The starting design was a nanobody modelled against a YpoC-like domain-containing protein from Mammaliicoccus.

Target sequence: MIEKQDFIELEEQIEPLVINKQLKSDHAHQLLDQYYALIIGYIEQINQIDKFDISEISNYPVIPMNFEERYQYINDRIYHFMGYRQMVTLKDELIKMNARYQLKLKREAKLKQGD

Starting nanobody: QLQLVESGGGLVQAGGSMRLSCAASGFIDRFVIGWHRQAPGKQRELVAKILVTATYYDDSVKGRFTISRDNTKNTVYLQMNSLKVEDTAVYYCAARDALSLNNFEYWGQGTQVTVSS

The two are predicted to dock like this:
Amino acid sequence: MIEKQDFIELEEQIEPLVINKQLKSDHAHQLLDQYYALIIGYIEQINQIDKFDISEISNYPVIPMNFEERYQYINDRIYHFMGYRQMVTLKDELIKMNARYQLKLKREAKLKQGD
Amino acid sequence: QLQLVESGGGLVQAGGSMRLSCAASGFIDRFVIGWHRQAPGKQRELVAKILVTATYYDDSVKGRFTISRDNTKNTVYLQMNSLKVEDTAVYYCAARDALSLNNFEYWGQGTQVTVSS
């Protein structure tokens, strides 16, 4: 199960490499690969889907605004600091949106039980 | 154990095009798949890699090579355009689990690409 702490642990390792302009190394690439994979896995987890598919994002209940454009931006820049910053922003939005979505589901479940 | 099999290599004239294929024996959705090449007497070098749809290219091939995947076939492609004699090498497909800090650990046997002037 992917949690906020999993992202923070990677960010703590990536941030020094960003500051020192060391994103071209194999080590930096491996950390950024992990971060990207966590974002995709988190989208799958919170939307209860087996496999992320960009063509199906309109069917995902928890997906940020303008996601397709932002996803393409990241895909072209995964090993650049601007792509990393977009990934961090996207992670933060997903966590907040999921929290709101879980509250919505709780409210809907109570209504189905018949007030 | 993931197995990788390359195909599509051969002889091509400079300026020509060629597509390499890398067929995987299992799901590659969470693997970084990379194409590497090794010219005689040279070190093996990463040419391109793909994770889901995120891509990376070495500067020497940027704009000429395109990496892509077909998940329905568990296959990754390298489209090579505007080929140069310097692109002559054995091309290897390799895979690494995206959540691992290890280097590429699964390797194909390689396919020869020869670019003639």
């Amino acid at each position: 199960m992917i949690e906020k702490q999993d992202f923070i642990e990677l960010e703590e390792q990536i941030e020094p490499l960003v500051i020192n302009k060391q994103l071209k190394s194999d080590h930096a690439h491996q950390l950024l690969d992990q971060y990207y994979a966590l974002i995709i896995g988190y989208i799958e987890q919170i939307n209860q889907i087996d496999k992320f598919d960009i063509s199906e994002i309109s069917n995902y209940p928890v997906i940020p605004m303008n996601f397709e454009e932002r996803y393409q931006y990241i895909n072209d820049r995964i090993y650049h600091f601007m792509g990393y910053r977009q990934m961090v922003t996207l992670k933060d939005e997903l966590i907040k949106m999921n929290a709101r979505y879980q509250l919505k589901l709780k409210r809907e479940a109570k209504l189905k039980q018949g007030d | 154990q993931l197995q990788l099999v390359e195909s599509g290599g051969g002889l091509v004239q400079a300026g020509g095009s060629m597509r390499l294929s890398c067929a995987a024996s299992g799901f590659i959705d969470r693997f970084v798949i990379g194409w590497h090449r090794q010219a005689p007497g040279k070190q093996r070098e990463l040419v391109a890699k793909i994770l889901v749809t995120a891509t990376y290219y070495d500067d020497s091939v940027k704009g000429r090579f395109t990496i892509s995947r077909d998940n329905t076939k568990n296959t990754v492609y390298l489209q090579m355009n505007s080929l140069k004699v310097e692109d002559t090498a054995v091309y290897y497909c390799a895979a690494r689990d995206a959540l691992s800090l290890n280097n590429f650990e699964y390797w194909g046997q390689g396919t020869q690409v020869t670019v003639s002037s």

Residues are numbered sequentially along each chain, not by an antibody scheme. Every structure and binding outcome here came from computation rather than experiment.

All three binding loops lay against a largely helical surface. CDR1 formed salt bridges with target Glu44 and Lys51, CDR2 covered target Tyr36, Asn75, Ile78 and Tyr79, and CDR3 rested on target Gln30, Leu31 and Gln34. Binder Lys49 and Arg96 both paired with target Asp33. This design was the first lead.

## Mutant 1: A98Y

Ala98 in CDR3 only grazed target Gln30, Asp33, Gln34 and Ala37. A98Y was predicted to make the binder far inferior to the current lead. No reliable pose emerged, perhaps because a ring could not fit so near the helix.

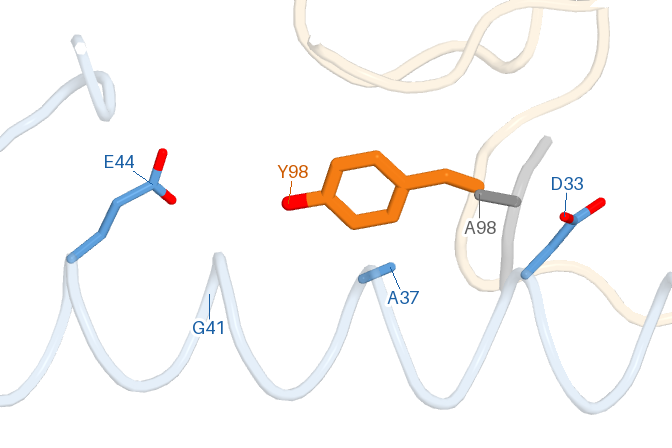
A98Y near target Asp33, Ala37 and Glu44, with the old side chain gray, the new one orange and target residues blue. These views use one predicted model apiece and draw its polar contacts as dashes; the text counts only contacts that most of the models share.

## Mutant 2: L51M

Leu51 in CDR2 rested against target Asp33 and Tyr36. For modelled binding, L51M was very harmful. The mutant could not be placed with confidence, suggesting that leucine's branched shape mattered beyond its hydrophobicity.

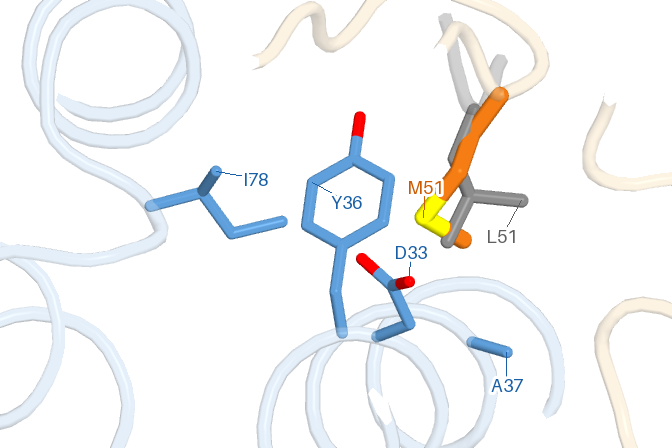
L51M beside target Asp33, Tyr36 and Ile78.

## Mutant 3: K49L

Besides pairing with target Asp33, Lys49 in CDR2 hydrogen-bonded to His29 and lay against Tyr79. The K49L mutant's predicted affinity sank far below the current lead's. Its placement was uncertain, plausibly because leucine offers neither charge nor side-chain hydrogen bonds.

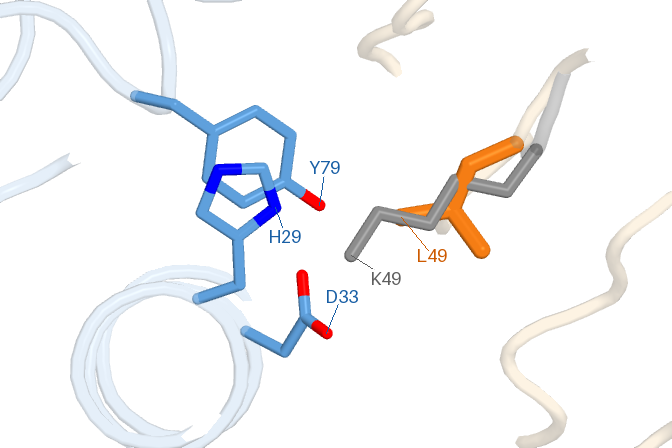
K49L overlaid on the earlier pose, with target His29, Asp33 and Tyr79.

## Mutant 4: R30G

R30G removed the CDR1 side chain that formed a salt bridge with target Glu44. The computed verdict was a large loss. No dependable pose remained; glycine gave up the charge pair and may also have loosened the loop.

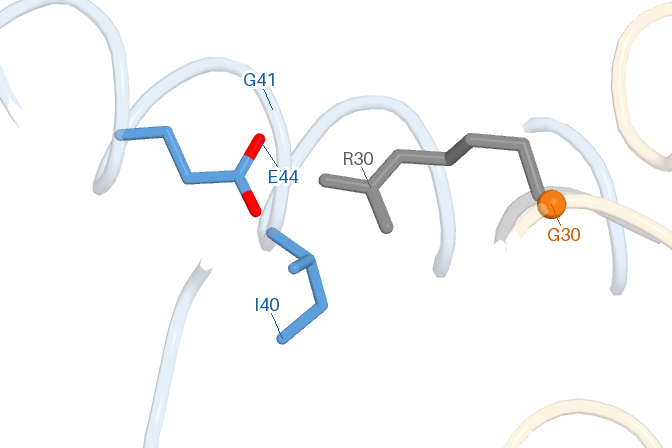
R30G near target Ile40, Gly41 and Glu44.

## Mutant 5: V32H

Val32 in CDR1 sat against target Asp33. V32H was expected to make the binder much weaker than the current lead. The complex was poorly defined, possibly because histidine was too bulky or polar here.

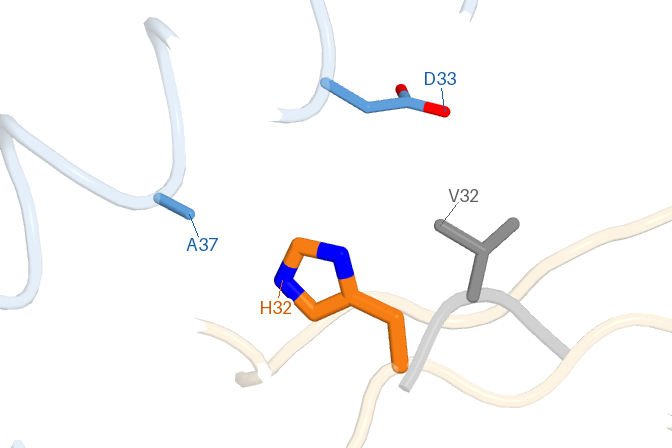
V32H beside target Asp33 and Ala37.

## Mutant 6: L51D/T53V

In CDR2, Leu51 contacted target Asp33 and Tyr36, while Thr53 hydrogen-bonded to Tyr71 and Asn75. L51D/T53V badly damaged predicted binding and left no trustworthy pose. Repulsion from target Asp33 or loss of threonine's hydroxyl could have been responsible.

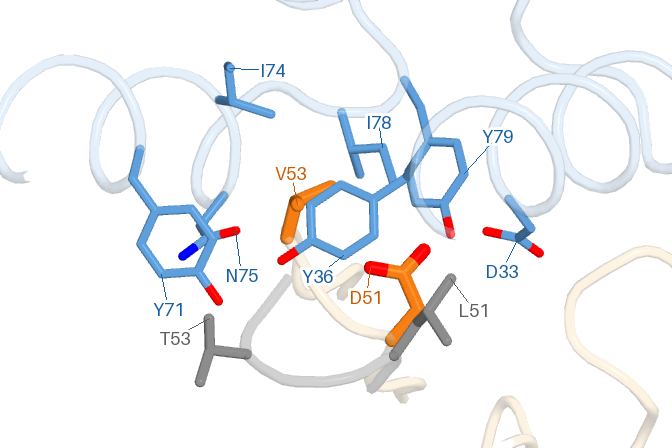
L51D/T53V overlaid on the earlier pose, with target Asp33, Tyr36, Tyr71 and Asn75.

## Mutant 7: A98T

A98T put a small, branched residue where alanine had brushed the target helix around Ala37. Modelled affinity fell below the current lead's. The pose was again uncertain; together with the larger loss for tyrosine, this suggested limited room.

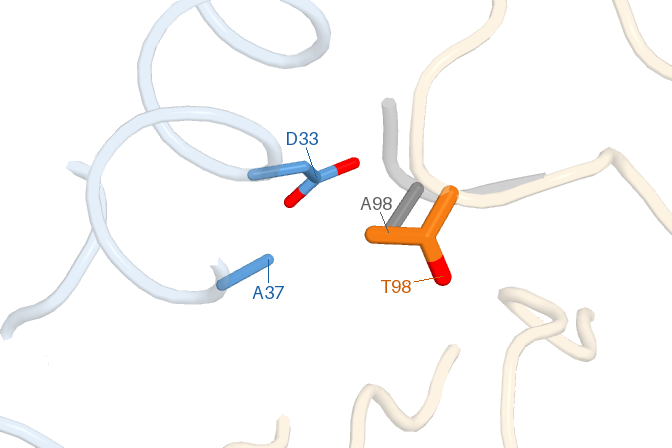
A98T next to target Asp33 and Ala37.

## Mutant 8: R30G/L101R

R30G/L101R removed the arginine paired with target Glu44 and replaced the CDR3 leucine lying on target Gln30, Leu31 and Gln34. The predicted verdict was a heavy loss, without a settled pose. R30G had already been damaging alone, so this revealed little about L101R.

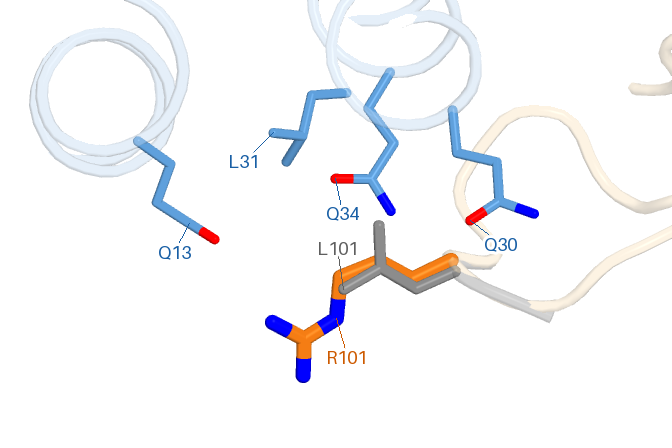
L101R overlaid on the earlier pose, with target Gln13, Gln30, Leu31 and Gln34.

## Mutant 9: Y56N/L99N

Tyr56 in CDR2 leaned on target His29 and Tyr79, and Leu99 in CDR3 made a backbone hydrogen bond to target Gln34. Y56N/L99N was predicted to bind far worse than the current lead. No clear pose formed, perhaps through lost packing at either position.

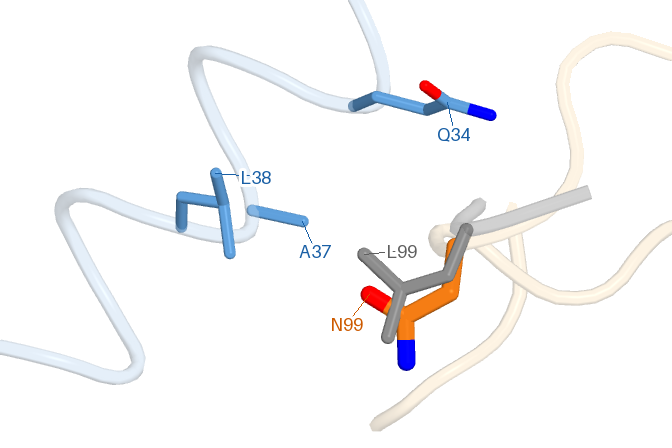
L99N overlaid on the earlier pose, with target Gln34, Ala37 and Leu38.

## Mutant 10: D29W

Asp29 in CDR1 touched target Lys51 and formed a salt bridge with it. For computed binding, D29W was highly beneficial, and this mutant became the current lead.

Trp29 packed against target Lys51 and Phe52 and hydrogen-bonded to Glu44. Its indole combines a broad nonpolar face with an NH donor, which probably outweighed a salt bridge that had to compete with water.

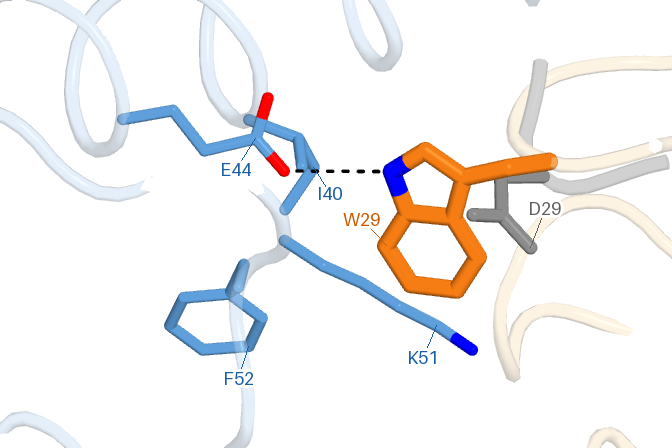
D29W among target Ile40, Glu44, Lys51 and Phe52.

## Mutant 11: A54S/N102S

Ala54 in CDR2 nestled against target Tyr36, Asn75 and Ile78, while Asn102 in CDR3 now only skimmed Gln30. With A54S/N102S, predicted affinity rose above the current lead's, and both mutations were carried forward with D29W.

Ser54 hydrogen-bonded to the target backbone at Asn75, Arg77 and Ile78, whereas Ser102 hardly engaged Gln30. Elsewhere, binder Trp29 traded target Glu44 and Lys51 for Ile40, and binder Lys49 switched from target Asp33 to Asp26. The new backbone bonds offer a plausible explanation, although neither mutation was tested alone.

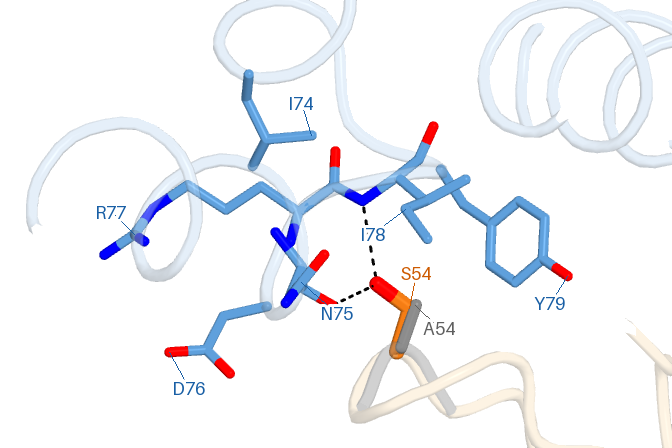
A54S beside target Ile74 through Tyr79, with the old binder overlaid on the new pose.

## Mutant 12: V32T

V32T swapped a methyl for a hydroxyl where valine met target Asp33. The modelled verdict was a large loss.

Thr32 gained a hydrogen bond to Asp33, but binder Trp29 and Arg30 lost their packing against target Phe52 and Ile40, respectively. The bond may not have repaid the cost of stripping water from the hydroxyl. Like V32H, this pointed to a preference for a small nonpolar residue.

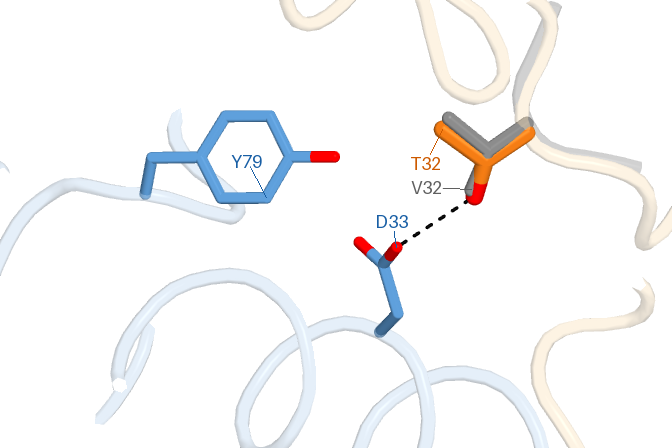
V32T with target Asp33 and Tyr79.

## Mutant 13: T53R/L101H

Binder Thr53 now hydrogen-bonded to target Asp76 and the Asn75 backbone, while binder Leu101 contacted Gln30 and Gln34. T53R/L101H was expected to leave the binder far inferior to the current lead. With no reliable pose, the loss could not be traced to either mutation.

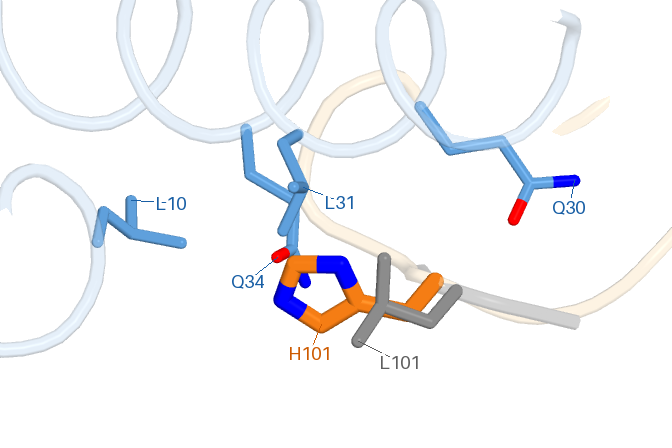
L101H overlaid on the earlier pose, with target Gln30, Leu31 and Gln34.

## Mutant 14: R96N/S100N

In CDR3, Arg96 formed a salt bridge with target Asp33, and Ser100 brushed Gln34. R96N/S100N was very harmful to predicted binding. Asn96 made no consistent contact and Asn100 stayed peripheral, so the missing salt bridge was a possible cause, though not tested separately.

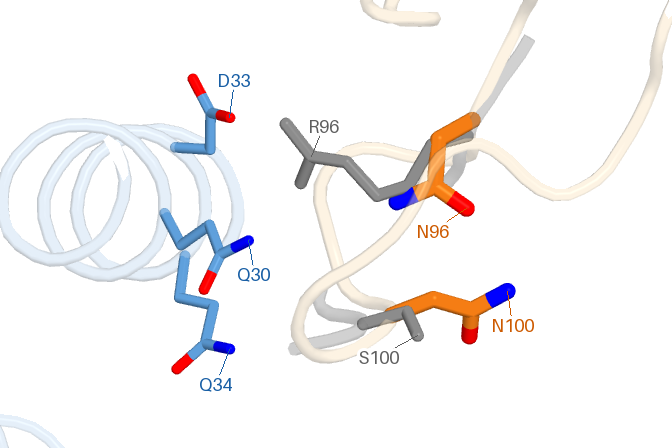
R96N/S100N near target Gln30, Asp33 and Gln34.

## Mutant 15: W29Y

Binder Trp29 lay against target Ile40, Phe52 and Tyr71 at this stage. The W29Y mutant's computed affinity dropped below the current lead's. Tyr29 touched target Lys51 and hydrogen-bonded to Glu44 and the Phe52 backbone, but these contacts apparently could not replace the larger ring's hydrophobic packing.

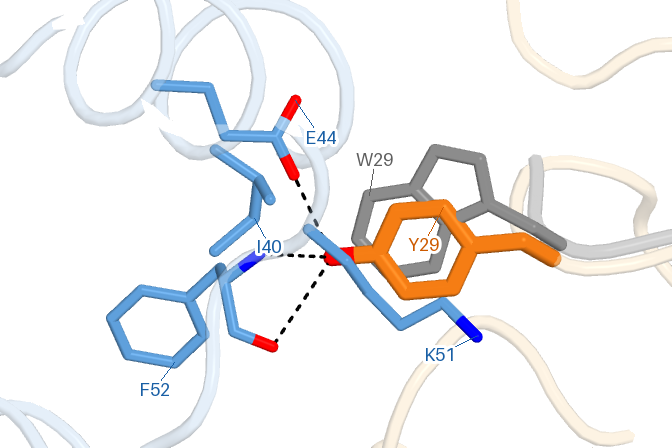
W29Y among target Ile40, Glu44, Lys51 and Phe52, with the old binder overlaid on the new pose.

## Mutant 16: L101R

L101R, now alone, replaced the leucine resting on target Gln30 and Gln34. The predicted verdict was a steep loss. No convincing pose emerged, suggesting that this patch suited compact nonpolar packing despite its glutamines.

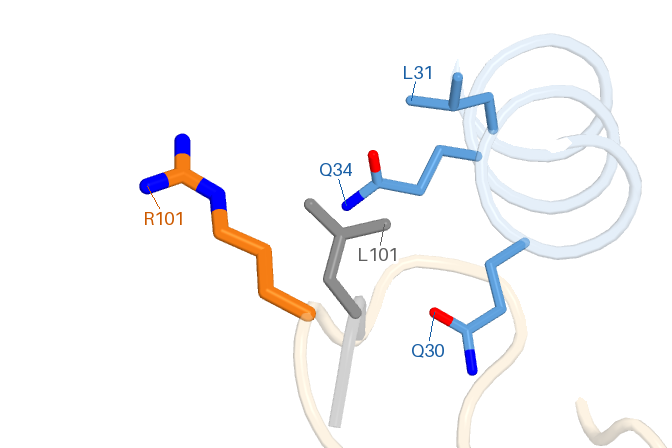
L101R overlaid on the earlier pose, with target Gln30, Leu31 and Gln34.

## Mutant 17: T53D

T53D replaced the threonine bonded to target Asp76 and the Asn75 backbone. It was predicted to make the binder superior to the current lead, and was kept.

Asp53 packed against target Tyr71 and hydrogen-bonded to it. Binder Trp29 regained target Glu44 and Lys51, and binder Lys49 returned from Asp26 to Asp33, while CDR1 lost its packing on Ile40. A carboxylate readily accepts a bond from a tyrosine hydroxyl, which may have favored this seating.

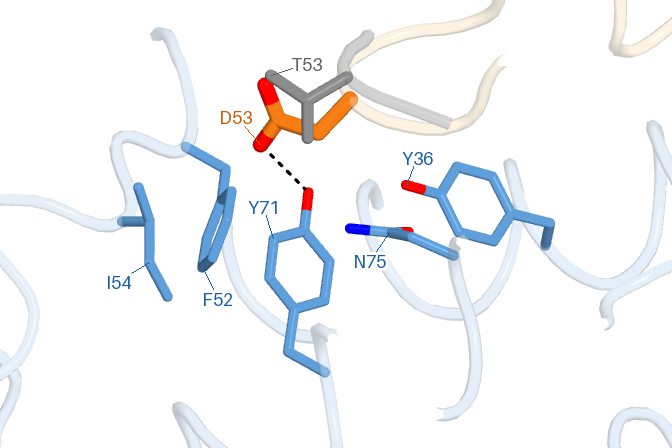
T53D near target Tyr36, Tyr71 and Asn75, with the old binder overlaid on the new pose.

## Mutant 18: L51F/S102D

Binder Leu51 rested on target Asp33 and Tyr36, and binder Ser102 now made a backbone hydrogen bond to Gln30. For modelled binding, L51F/S102D was harmful, so the current lead stood.

Phe51 additionally reached target Ile78, but Asp102 only grazed Gln30. Binder Lys49 left Asp33 for Asp26, and Trp29 exchanged Glu44 and Lys51 for Ile40. Similar shifts had accompanied the gain from A54S/N102S, so the contacts did not clearly explain this loss.

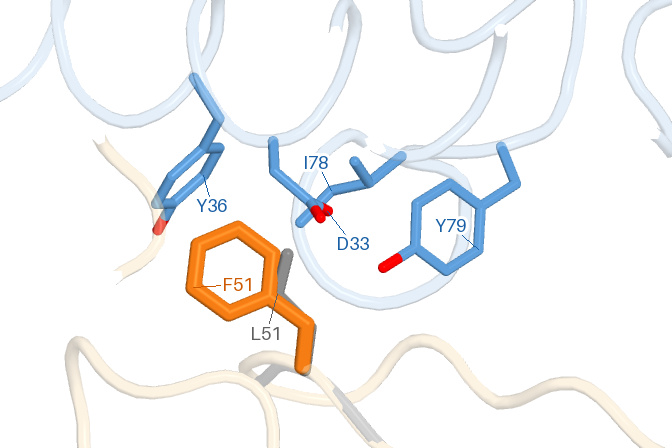
L51F among target Asp33, Tyr36, Ile78 and Tyr79, with the old binder overlaid on the new pose.

## The final design

The best design was mutant 17, carrying D29W/T53D/A54S/N102S. Its interface was confidently modelled, and its predicted binding was far better than the starting design's.

Final nanobody: QLQLVESGGGLVQAGGSMRLSCAASGFIWRFVIGWHRQAPGKQRELVAKILVDSTYYDDSVKGRFTISRDNTKNTVYLQMNSLKVEDTAVYYCAARDALSLSNFEYWGQGTQVTVSS

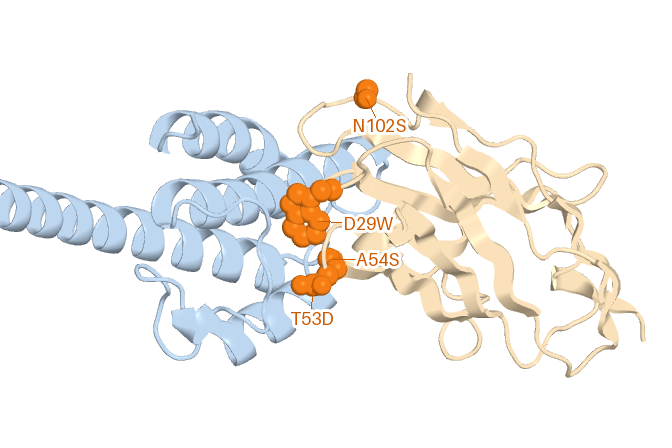
The final complex, with the target pale blue, the binder pale orange and side chains that differ from the start as orange spheres.

Against this target, the predictions favor a large aromatic residue at binder position 29, with tryptophan preferred to tyrosine beside target Glu44, Lys51 and Phe52. They also favor short polar side chains in CDR2: aspartate at 53 for target Tyr71, and serine at 54 for the backbone around target Asn75, although that serine was only introduced together with Ser102.

They favor keeping binder Arg30 opposite target Glu44, and binder Lys49, probably with Arg96, near target Asp33. Nonpolar packing appears best supplied by binder Val32, Leu51 and Leu101, with weaker evidence for retaining Tyr56 and Leu99.

The predictions argue against removing those positive charges, enlarging binder Ala98, reshaping Leu51, or putting polar residues at positions 32 and 101. An added hydrogen bond was no guarantee of better predicted binding when packing was lost along with it.